Redesigning a minibinder against a bacterial DUF1499 protein

The target is a bacterial protein containing a DUF1499 domain. Its site consists mostly of loops, with a few strand residues, and mixes hydrophobic side chains with charged groups and exposed backbone.

Target sequence: MGLFSGTRPDNLGVHDARLAPPKRTPNNVNSQIDKNADPQHYIEPLRYTGDAKQAWAALRRVVDGMQRVKVISTDANYLYAEFTSKLMGFVDDVEFYLDEKAGVIQVRSASRLGRGDLGVNRERIESIRAKLTQG

Starting minibinder, 90 residues: MTPREKGLVMIEQVKNSDDAIEMSKEIAGYLGYTKEELKEILNDLELLKKAVKSFFKSIMGISEEEDPELYKIAEELANKLYKEYKKYLQ

Predicted complex (target, then binder):
């Protein structure tokens, strides 16, 4: 962990079937909020067809193959990973929740420090979405 | 480690990097700049100096008045980033 790793937040995890709400700063995205009320922080969940457990395993495989990632927690329906920036070691906390009732994987990607992220948290989730569809 | 010592370690790490574009993006992201604002500061040395100084203050909590020598190093870093960015455009 680098000098700019910050402190791991205390609101991680799934509570009442929800990931933590977005911060007011623009450096985070969340799939479980109302896109019309908060389009700045909204991102589409990761959709899957077929077997939920297979989709979950595919997600884990994609995350494990990415750069500068450390999986911190994982279980049958929740995965939490830290992503670090290339030079200064800023940490983004990234969470996935297999919401079988909704038939999707819910996501949250949030920078620990600072105000902005130049779109990195959204780009990360879209990159993962693309990798899941190619295979 | 004191805030000043953290700042000096950070300076050494970033001074040894040859990726000025990525460094500028990380600083700008942290400060909350848009992509358009980043483009503006990379093309204006005085704006870039202000951005790097703001980054130093935010990370270390030490003002330029409290440590002007440290902020001279911040200006040197800004000069380096500006020079390297201009080479990148060529």
């Amino acid at each position: 962990m680098g000098l700019f790793s910050g402190t791991r937040p205390d609101n991680l995890g799934v509570h009442d079937a929800r990931l933590a709400p977005p911060k007011r700063t623009p450096n985070n995205v969340n799939s479980q909020i109302d896109k019309n009320a908060d389009p700045q922080h909204y991102i589409e969940p990761l959709r899957y067809t077929g077997d939920a457990k297979q989709a979950w395993a595919a997600l884990r495989r994609v995350v494990d193959g990415m750069q500068r990632v450390k999986v911190i927690s994982t279980d049958a329906n929740y995965l939490y990973a830290e992503f670090t920036s290339k030079l200064m070691g800023f940490v983004d906390d990234v969470e996935f929740y297999l919401d079988e009732k909704a038939g999707v994987i819910q996501v949250r990607s949030a920078s620990r420090l600072g105000r902005g992220d130049l779109g990195v948290n959204r780009e990360r989730i879209e990159s993962i979405r693309a990798k899941l569809t190619q295979g | 480690m004191t805030p000043r010592e953290k700042g000096l370690v950070m300076i050494e790490q970033v001074k040894n990097s040859d990726d000025a574009i990525e460094m500028s993006k990380e600083i700008a992201g942290y400060l909350g700049y848009t992509k358009e604002e980043l483009k503006e500061i990379l093309n204006d040395l005085e704006l870039l100096k202000k951005a790097v100084k703001s980054f130093f203050k935010s990370i270390m909590g030490i003002s330029e008045e409290e440590d002007p020598e440290l902020y001279k190093i911040a200006e040197e870093l800004a000069n380096k980033l500006y020079k390297e960015y201009k080479k990148y455009l060529q």

All structures and binding outcomes here are computed predictions, so experiments might show something different.

At the start, target Leu3 and Phe4 meet binder helices 1 and 4. Binder helix 2 runs along the target stretch from Ser85 to Phe90 and the target loop from Leu113 to Leu118. Each candidate changes the binder in the best design so far, called the baseline.

Predicted binding places V14L+E26D+F55Y far below the baseline. Binder Val14 and Phe55 originally touch target Met88, while binder Glu26 hydrogen-bonds to target Ser85 and the backbone of Lys86, Leu87 and Met88. The candidate has no reliable pose. Aspartate may be too short for those bonds, though either accompanying change could also contribute.

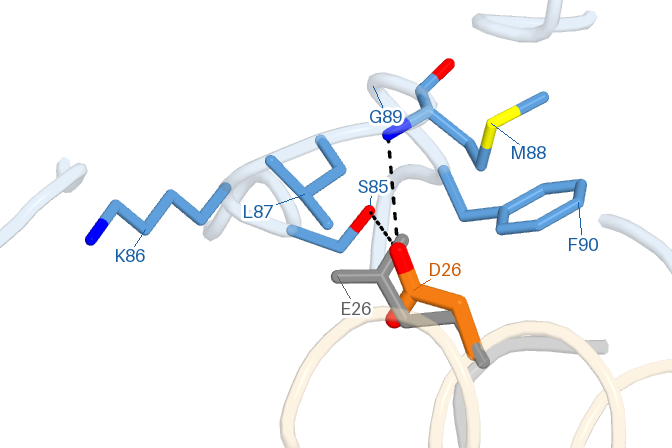
E26D beside target Ser85 through Phe90, with the old side chain gray, the new one orange and target residues blue. Each close-up shows one of several predicted models, with close polar atoms joined by dashes; the discussion ignores those that don't recur across predictions.

For this binder, I27M is predicted to help binding, and it becomes the baseline. Both side chains rest against target Met88, but elsewhere binder Gln13 gains contact with target Phe4, and binder Ile59 with target Leu3. Flexible, unbranched methionine may let the helices settle more snugly.

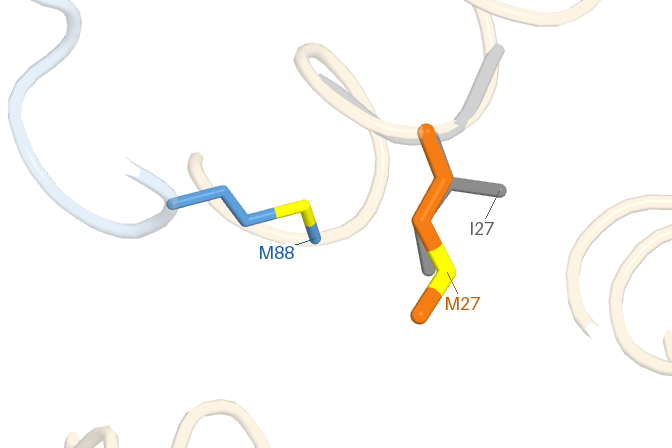
I27M beside target Met88.

Against the target, M10V+E26R+Y33F is expected to perform far worse than the baseline. Beforehand, binder Met10 touches target Phe4 and binder Tyr33 grazes target Leu118; afterwards, the binder cannot be placed with confidence. Arginine cannot accept hydrogen bonds as Glu26 does, a plausible cause that this combination does not isolate.

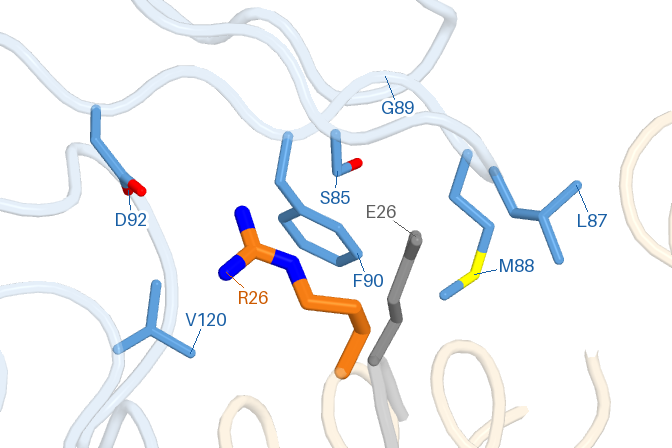
E26R with target Ser85, Leu87, Met88, Phe90 and Asp92.

The prediction for E26K+F55Y falls far below the baseline. No dependable pose emerges. Lysine removes the carboxylate that holds the target backbone, while tyrosine adds a hydroxyl where binder Phe55 meets hydrophobic target Phe4, Met88 and Phe90. Either could be costly.

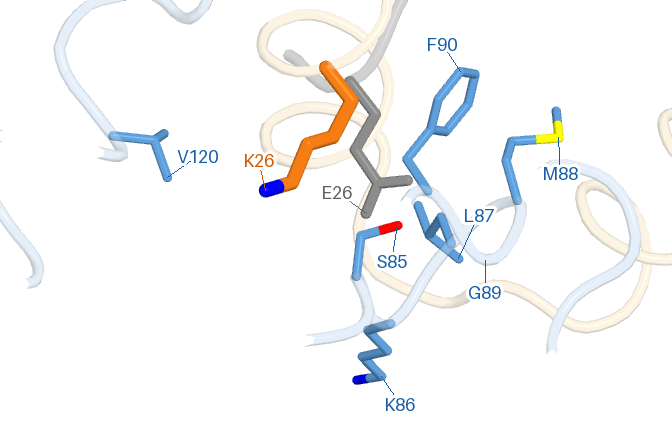
E26K with target Ser85 through Phe90 and Val120.

M27V greatly hinders modelled binding, so Met27 stays. Valine only brushes target Met88, and the contacts with target Leu3 and Phe4 that arrived with methionine disappear. A short, branched side chain probably lacks the reach, and valine is also less comfortable in a helix.

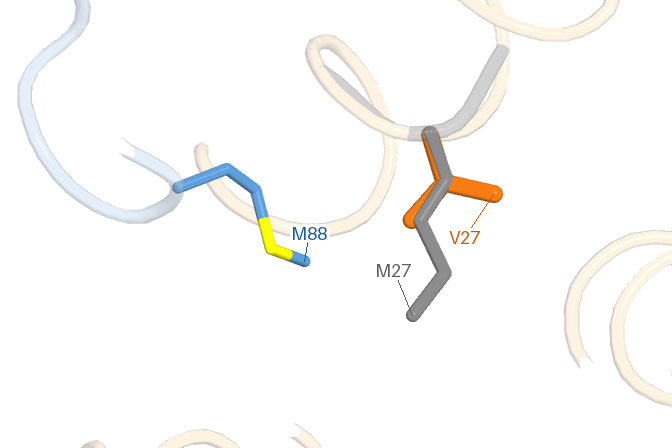
M27V beside target Met88.

K6F+Q13L is predicted to outperform the baseline, and both helix 1 changes are carried forward. Binder Phe6 touches target Leu3 as lysine did, while position 13 switches from target Phe4 to Leu87. Binder Asp19 trades its salt bridge with target Lys86 for contact with Leu87, and binder Met10 and Met27 lose their contacts with target Phe4 and Met88, respectively. Better cover of Leu87 may outweigh the losses, but neither change can take the credit alone.

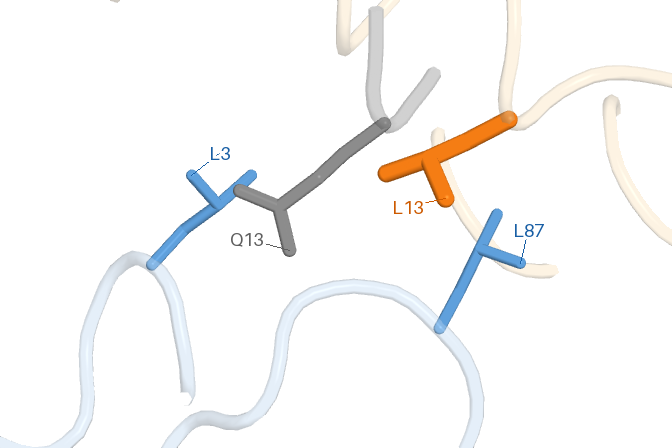
Q13L near target Leu3 and Leu87, with the old binder laid onto the new pose.

Computed binding puts F6K+Y30F+Y71F level with the baseline, which is retained. Binder Lys6 still touches target Leu3, and position 71 in helix 5 has no lasting target contact. Binder Phe30 keeps tyrosine's contacts with target Phe90, Leu113 and Gly114 and its backbone hydrogen bond to Arg115, suggesting that the hydroxyl is dispensable.

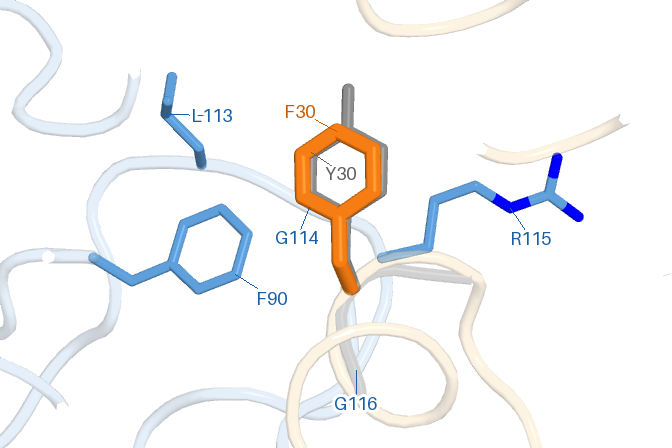
Y30F with target Phe90 and Leu113 through Gly116.

K25T+E26Y+L38I is expected to hinder binding severely. In the baseline, binder Lys25 lies against target Leu118, which binder Leu38 just grazes. The candidate gives no trustworthy pose to inspect, but a bulky, neutral tyrosine seems unlikely to reproduce the hydrogen bonds of binder Glu26.

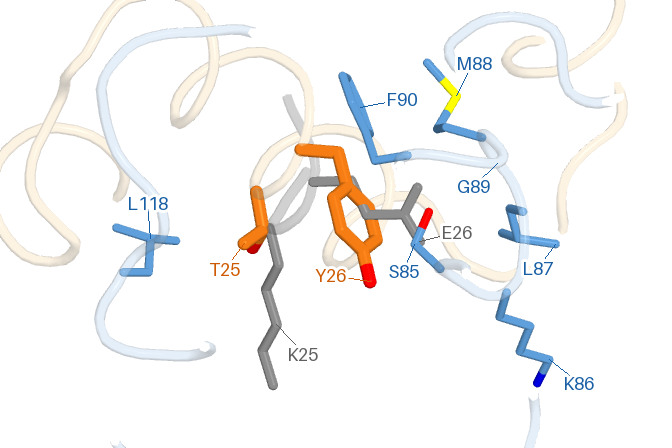
E26Y and K25T with target Ser85 through Phe90 and Leu118.

The G29H candidate fares far worse than the baseline in prediction. This helix 2 position keeps its backbone hydrogen bond to target Gly116, and histidine adds contacts with target Asp117 and Leu118. The contacts alone do not explain the drop. One inference is that glycine allows a close approach to the loop that a side chain strains.

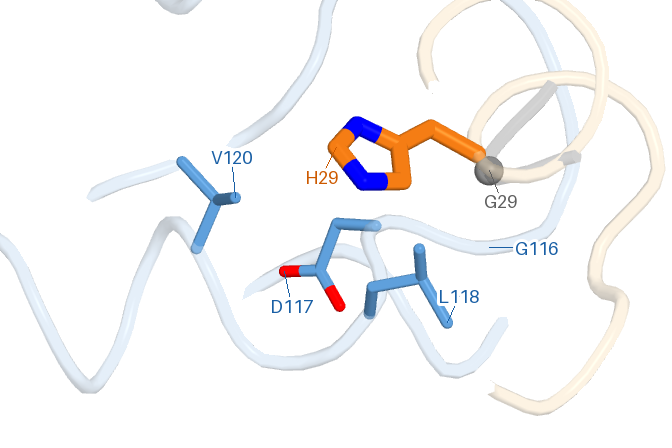
G29H with target Gly116, Asp117, Leu118 and Val120.

Modelling places E22R+L31E far below the baseline. Binder Glu22 previously lies against target Lys86, and binder Leu31 skims target Arg115. The new pose is uncertain, so repulsion between the introduced arginine and target Lys86 is only a possible explanation.

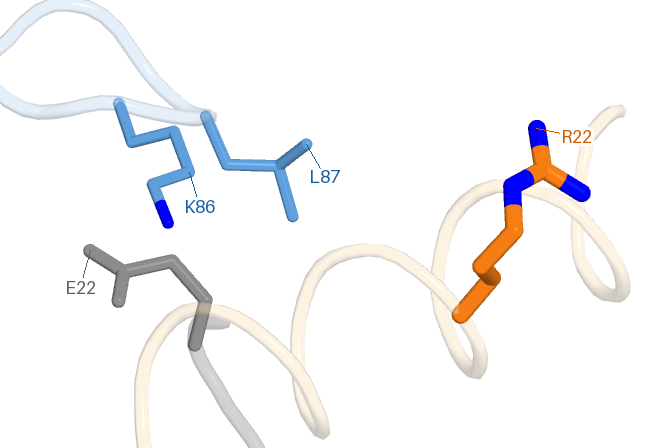
E22R near target Lys86 and Leu87, with the candidate laid onto the earlier design's pose.

For this binder, D19K+E22L+L31Q sharply hinders predicted binding. In the baseline these helix 2 positions meet target Leu87, Lys86 and, faintly, Arg115. The candidate has no convincing placement. Like the previous one, it removes negative charge near target Lys86 and makes binder position 31 polar, so the two effects remain entangled.

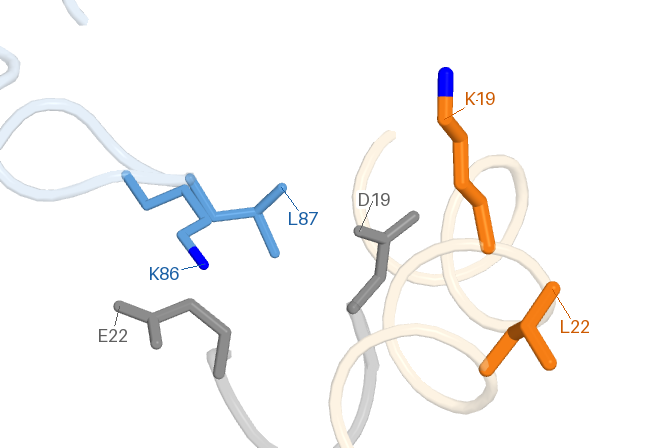
E22L and D19K near target Lys86 and Leu87, with the candidate laid onto the earlier design's pose.

L13E+D19A+K57P is computed to perform worse than the baseline. Binder positions 13 and 19 now hardly reach target Leu87, and binder Lys35 loses contact with target Leu118. Position 57 has no steady target contact in either form, but proline could disturb helix 4.

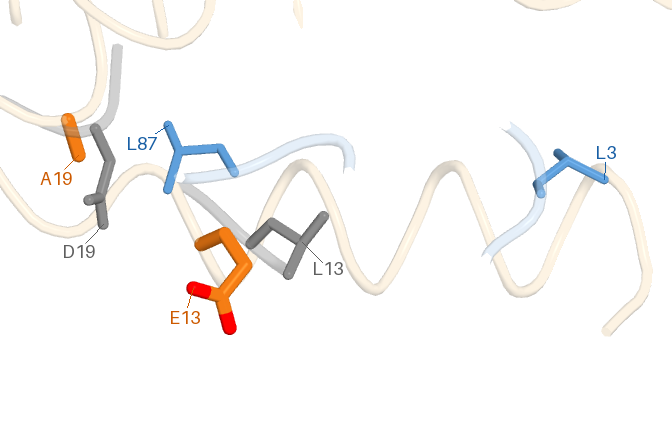
L13E and D19A with target Leu3 and Leu87.

The prediction for K25Y+F55L+I59S is level with the baseline, and the changes are not kept. Binder Tyr25 still meets target Leu118, and binder Ser59 still meets target Phe4. Binder Leu55 keeps target Met88 but gives up Phe4 and Phe90. A new contact between binder Met10 and target Met88 may partly compensate.

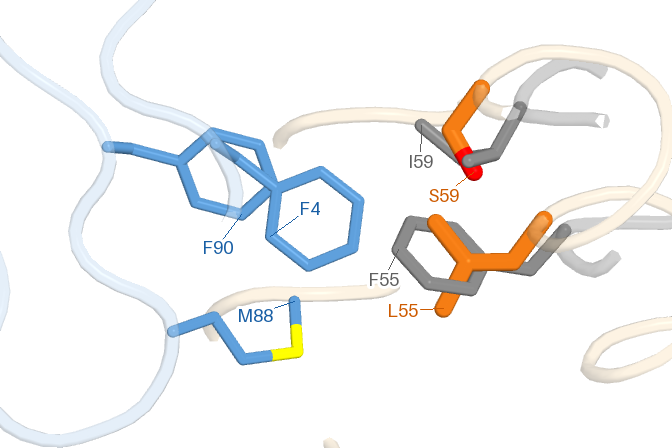
F55L and I59S with target Phe4, Met88 and Phe90.

F6K+D19E+S58D helps modelled binding and becomes the baseline. Where binder Phe6 leaned on target Leu3, Lys6 hydrogen-bonds to that residue's backbone and touches target Phe4. Binder Glu19 keeps the contact with target Leu87. In helix 4, Asp58 forms a salt bridge with target Arg115, where serine had no steady partner. Binder Met1 and Val9 also gain target Leu3, and binder Met10 regains target Phe4. The salt bridge is an attractive explanation, but it is never tested alone.

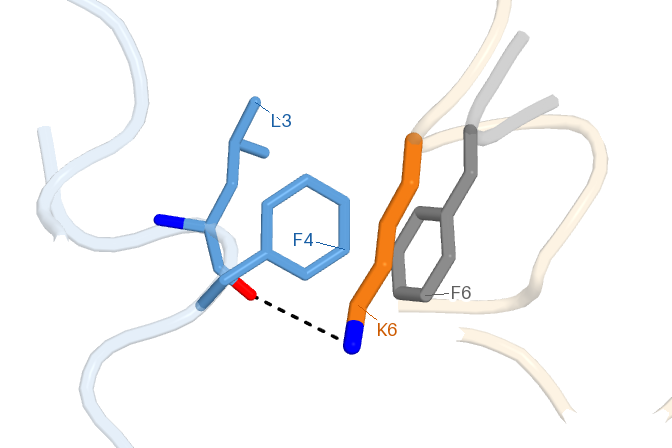
F6K with target Leu3 and Phe4.

Against the target, K35F is expected to perform on par with the baseline, so Lys35 remains. From helix 3, phenylalanine rests on target Leu118, which lysine only grazes, and binder Met27 regains target Met88. This extra hydrophobic contact brings no clear predicted benefit.

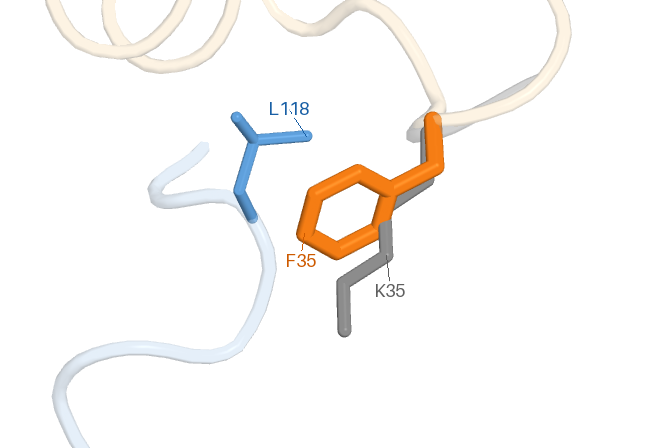
K35F beside target Leu118.

Computed binding puts E22W+G29Y below the baseline. Binder Trp22 keeps glutamate's contacts with target Lys86 and Leu87. Binder Tyr29 retains the backbone bond to target Gly116, touches target Phe90, Asp92, Asp117 and Leu118, and hydrogen-bonds to target Asp92 and Ser111. Crowding at position 29 or lost charge at 22 may outweigh these additions.

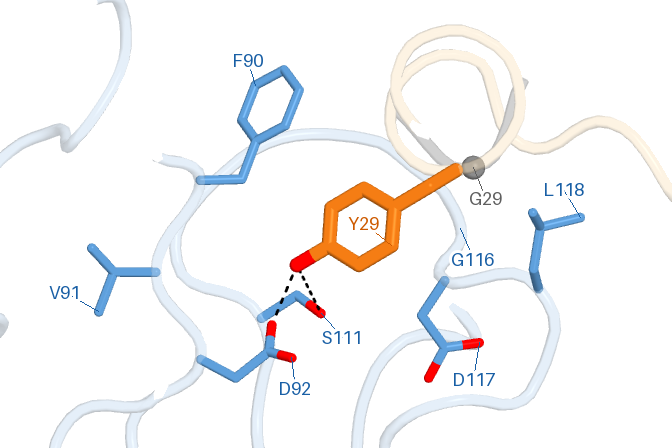
G29Y with target Phe90, Asp92, Ser111 and Gly116 through Leu118.

L13Q is predicted to be binding-neutral, and Leu13 stays. In this baseline, leucine only skims target Met1, Leu3 and Leu87. Glutamine touches Leu87 and hydrogen-bonds to its backbone, but that bond may merely repay the cost of taking polar groups out of water.

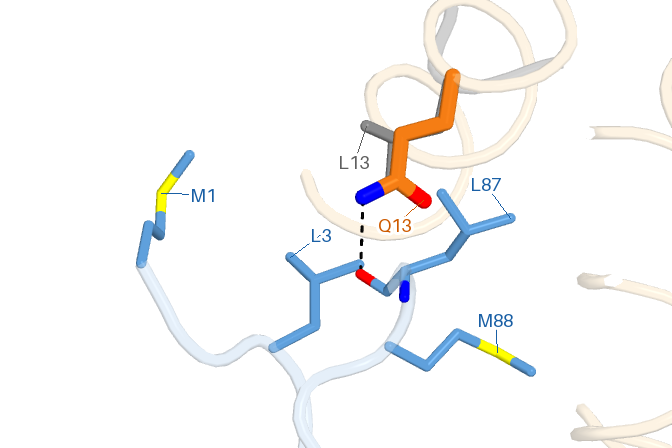
L13Q with target Met1, Leu3, Leu87 and Met88.

E22H+E26R+M60F performs worse than the baseline in prediction. Binder His22 keeps contact with target Lys86 and Leu87, and binder Phe60 meets target Phe4 more fully than methionine did. Binder Arg26 touches target Ser85, Met88 and Phe90 but makes none of glutamate's hydrogen bonds. Their loss, along with that of the salt bridge from binder Asp58 to target Arg115, probably contributes to the decline.

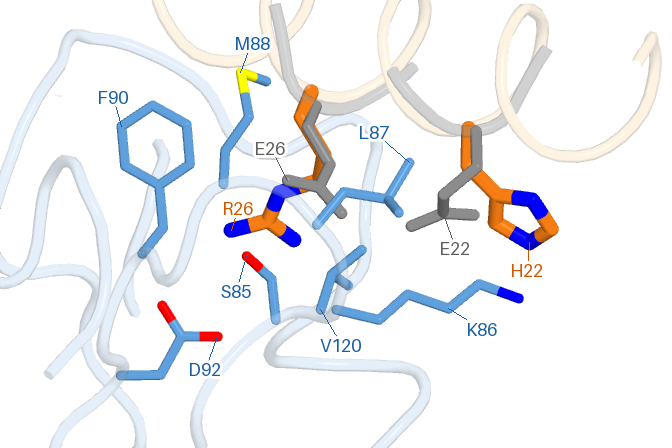
E26R and E22H with target Ser85 through Met88, Phe90 and Asp92.

The best design overall is the one produced by F6K+D19E+S58D. Because position 6 returns to lysine, it differs from the start by Q13L+D19E+I27M+S58D. Its predicted binding is far better than the starting design's, and its interface is modelled with confidence.

Final sequence: MTPREKGLVMIELVKNSDEAIEMSKEMAGYLGYTKEELKEILNDLELLKKAVKSFFKDIMGISEEEDPELYKIAEELANKLYKEYKKYLQ

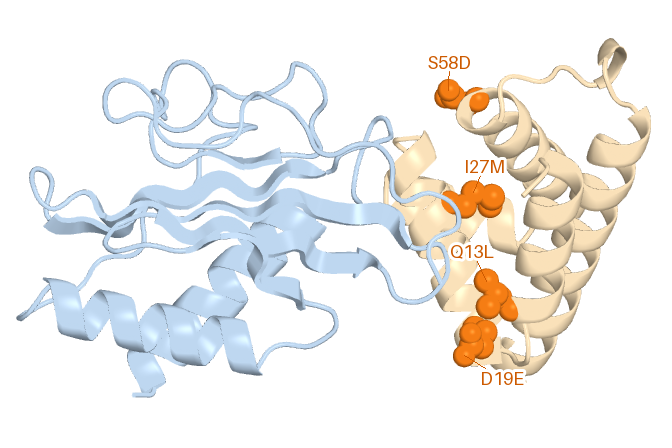
The final complex, with the target pale blue, the binder pale orange and side chains that differ from the start as orange spheres.

The predictions favor a binder whose helix 2 engages the target's backbone. Glutamate at binder position 26 bonds to target Ser85 and the backbone of Lys86 through Met88. Every candidate replacing it does worse, although each carries other changes too. Binder Gly29 and Tyr30 bond through their backbones to target Gly116 and Arg115. Glycine is preferred at 29, while either tyrosine or phenylalanine appears to suit 30.

Around this center, the favored design covers target Leu3, Phe4, Leu87, Met88 and Phe90 with hydrophobic binder residues, including Val9, Met10, Met23, Phe55 and Ile59. Methionine is the best residue tried at 27, and its introduction is the only gain isolated by a single change. Binder Lys6 reaches the backbone of target Leu3, acidic residues at 19 and 22 sit by target Lys86 and Leu87, and binder Asp58 pairs with target Arg115. Binder positions 13, 25, 35, 55 and 59 tolerate some variation.

The predictions argue against valine at 27 and bulky residues at 29. Less directly, they disfavor losing Glu26, adding positive charge at 19 or 22, making 31 polar and putting proline in helix 4. Extra contacts alone do not reliably improve predicted binding to this target.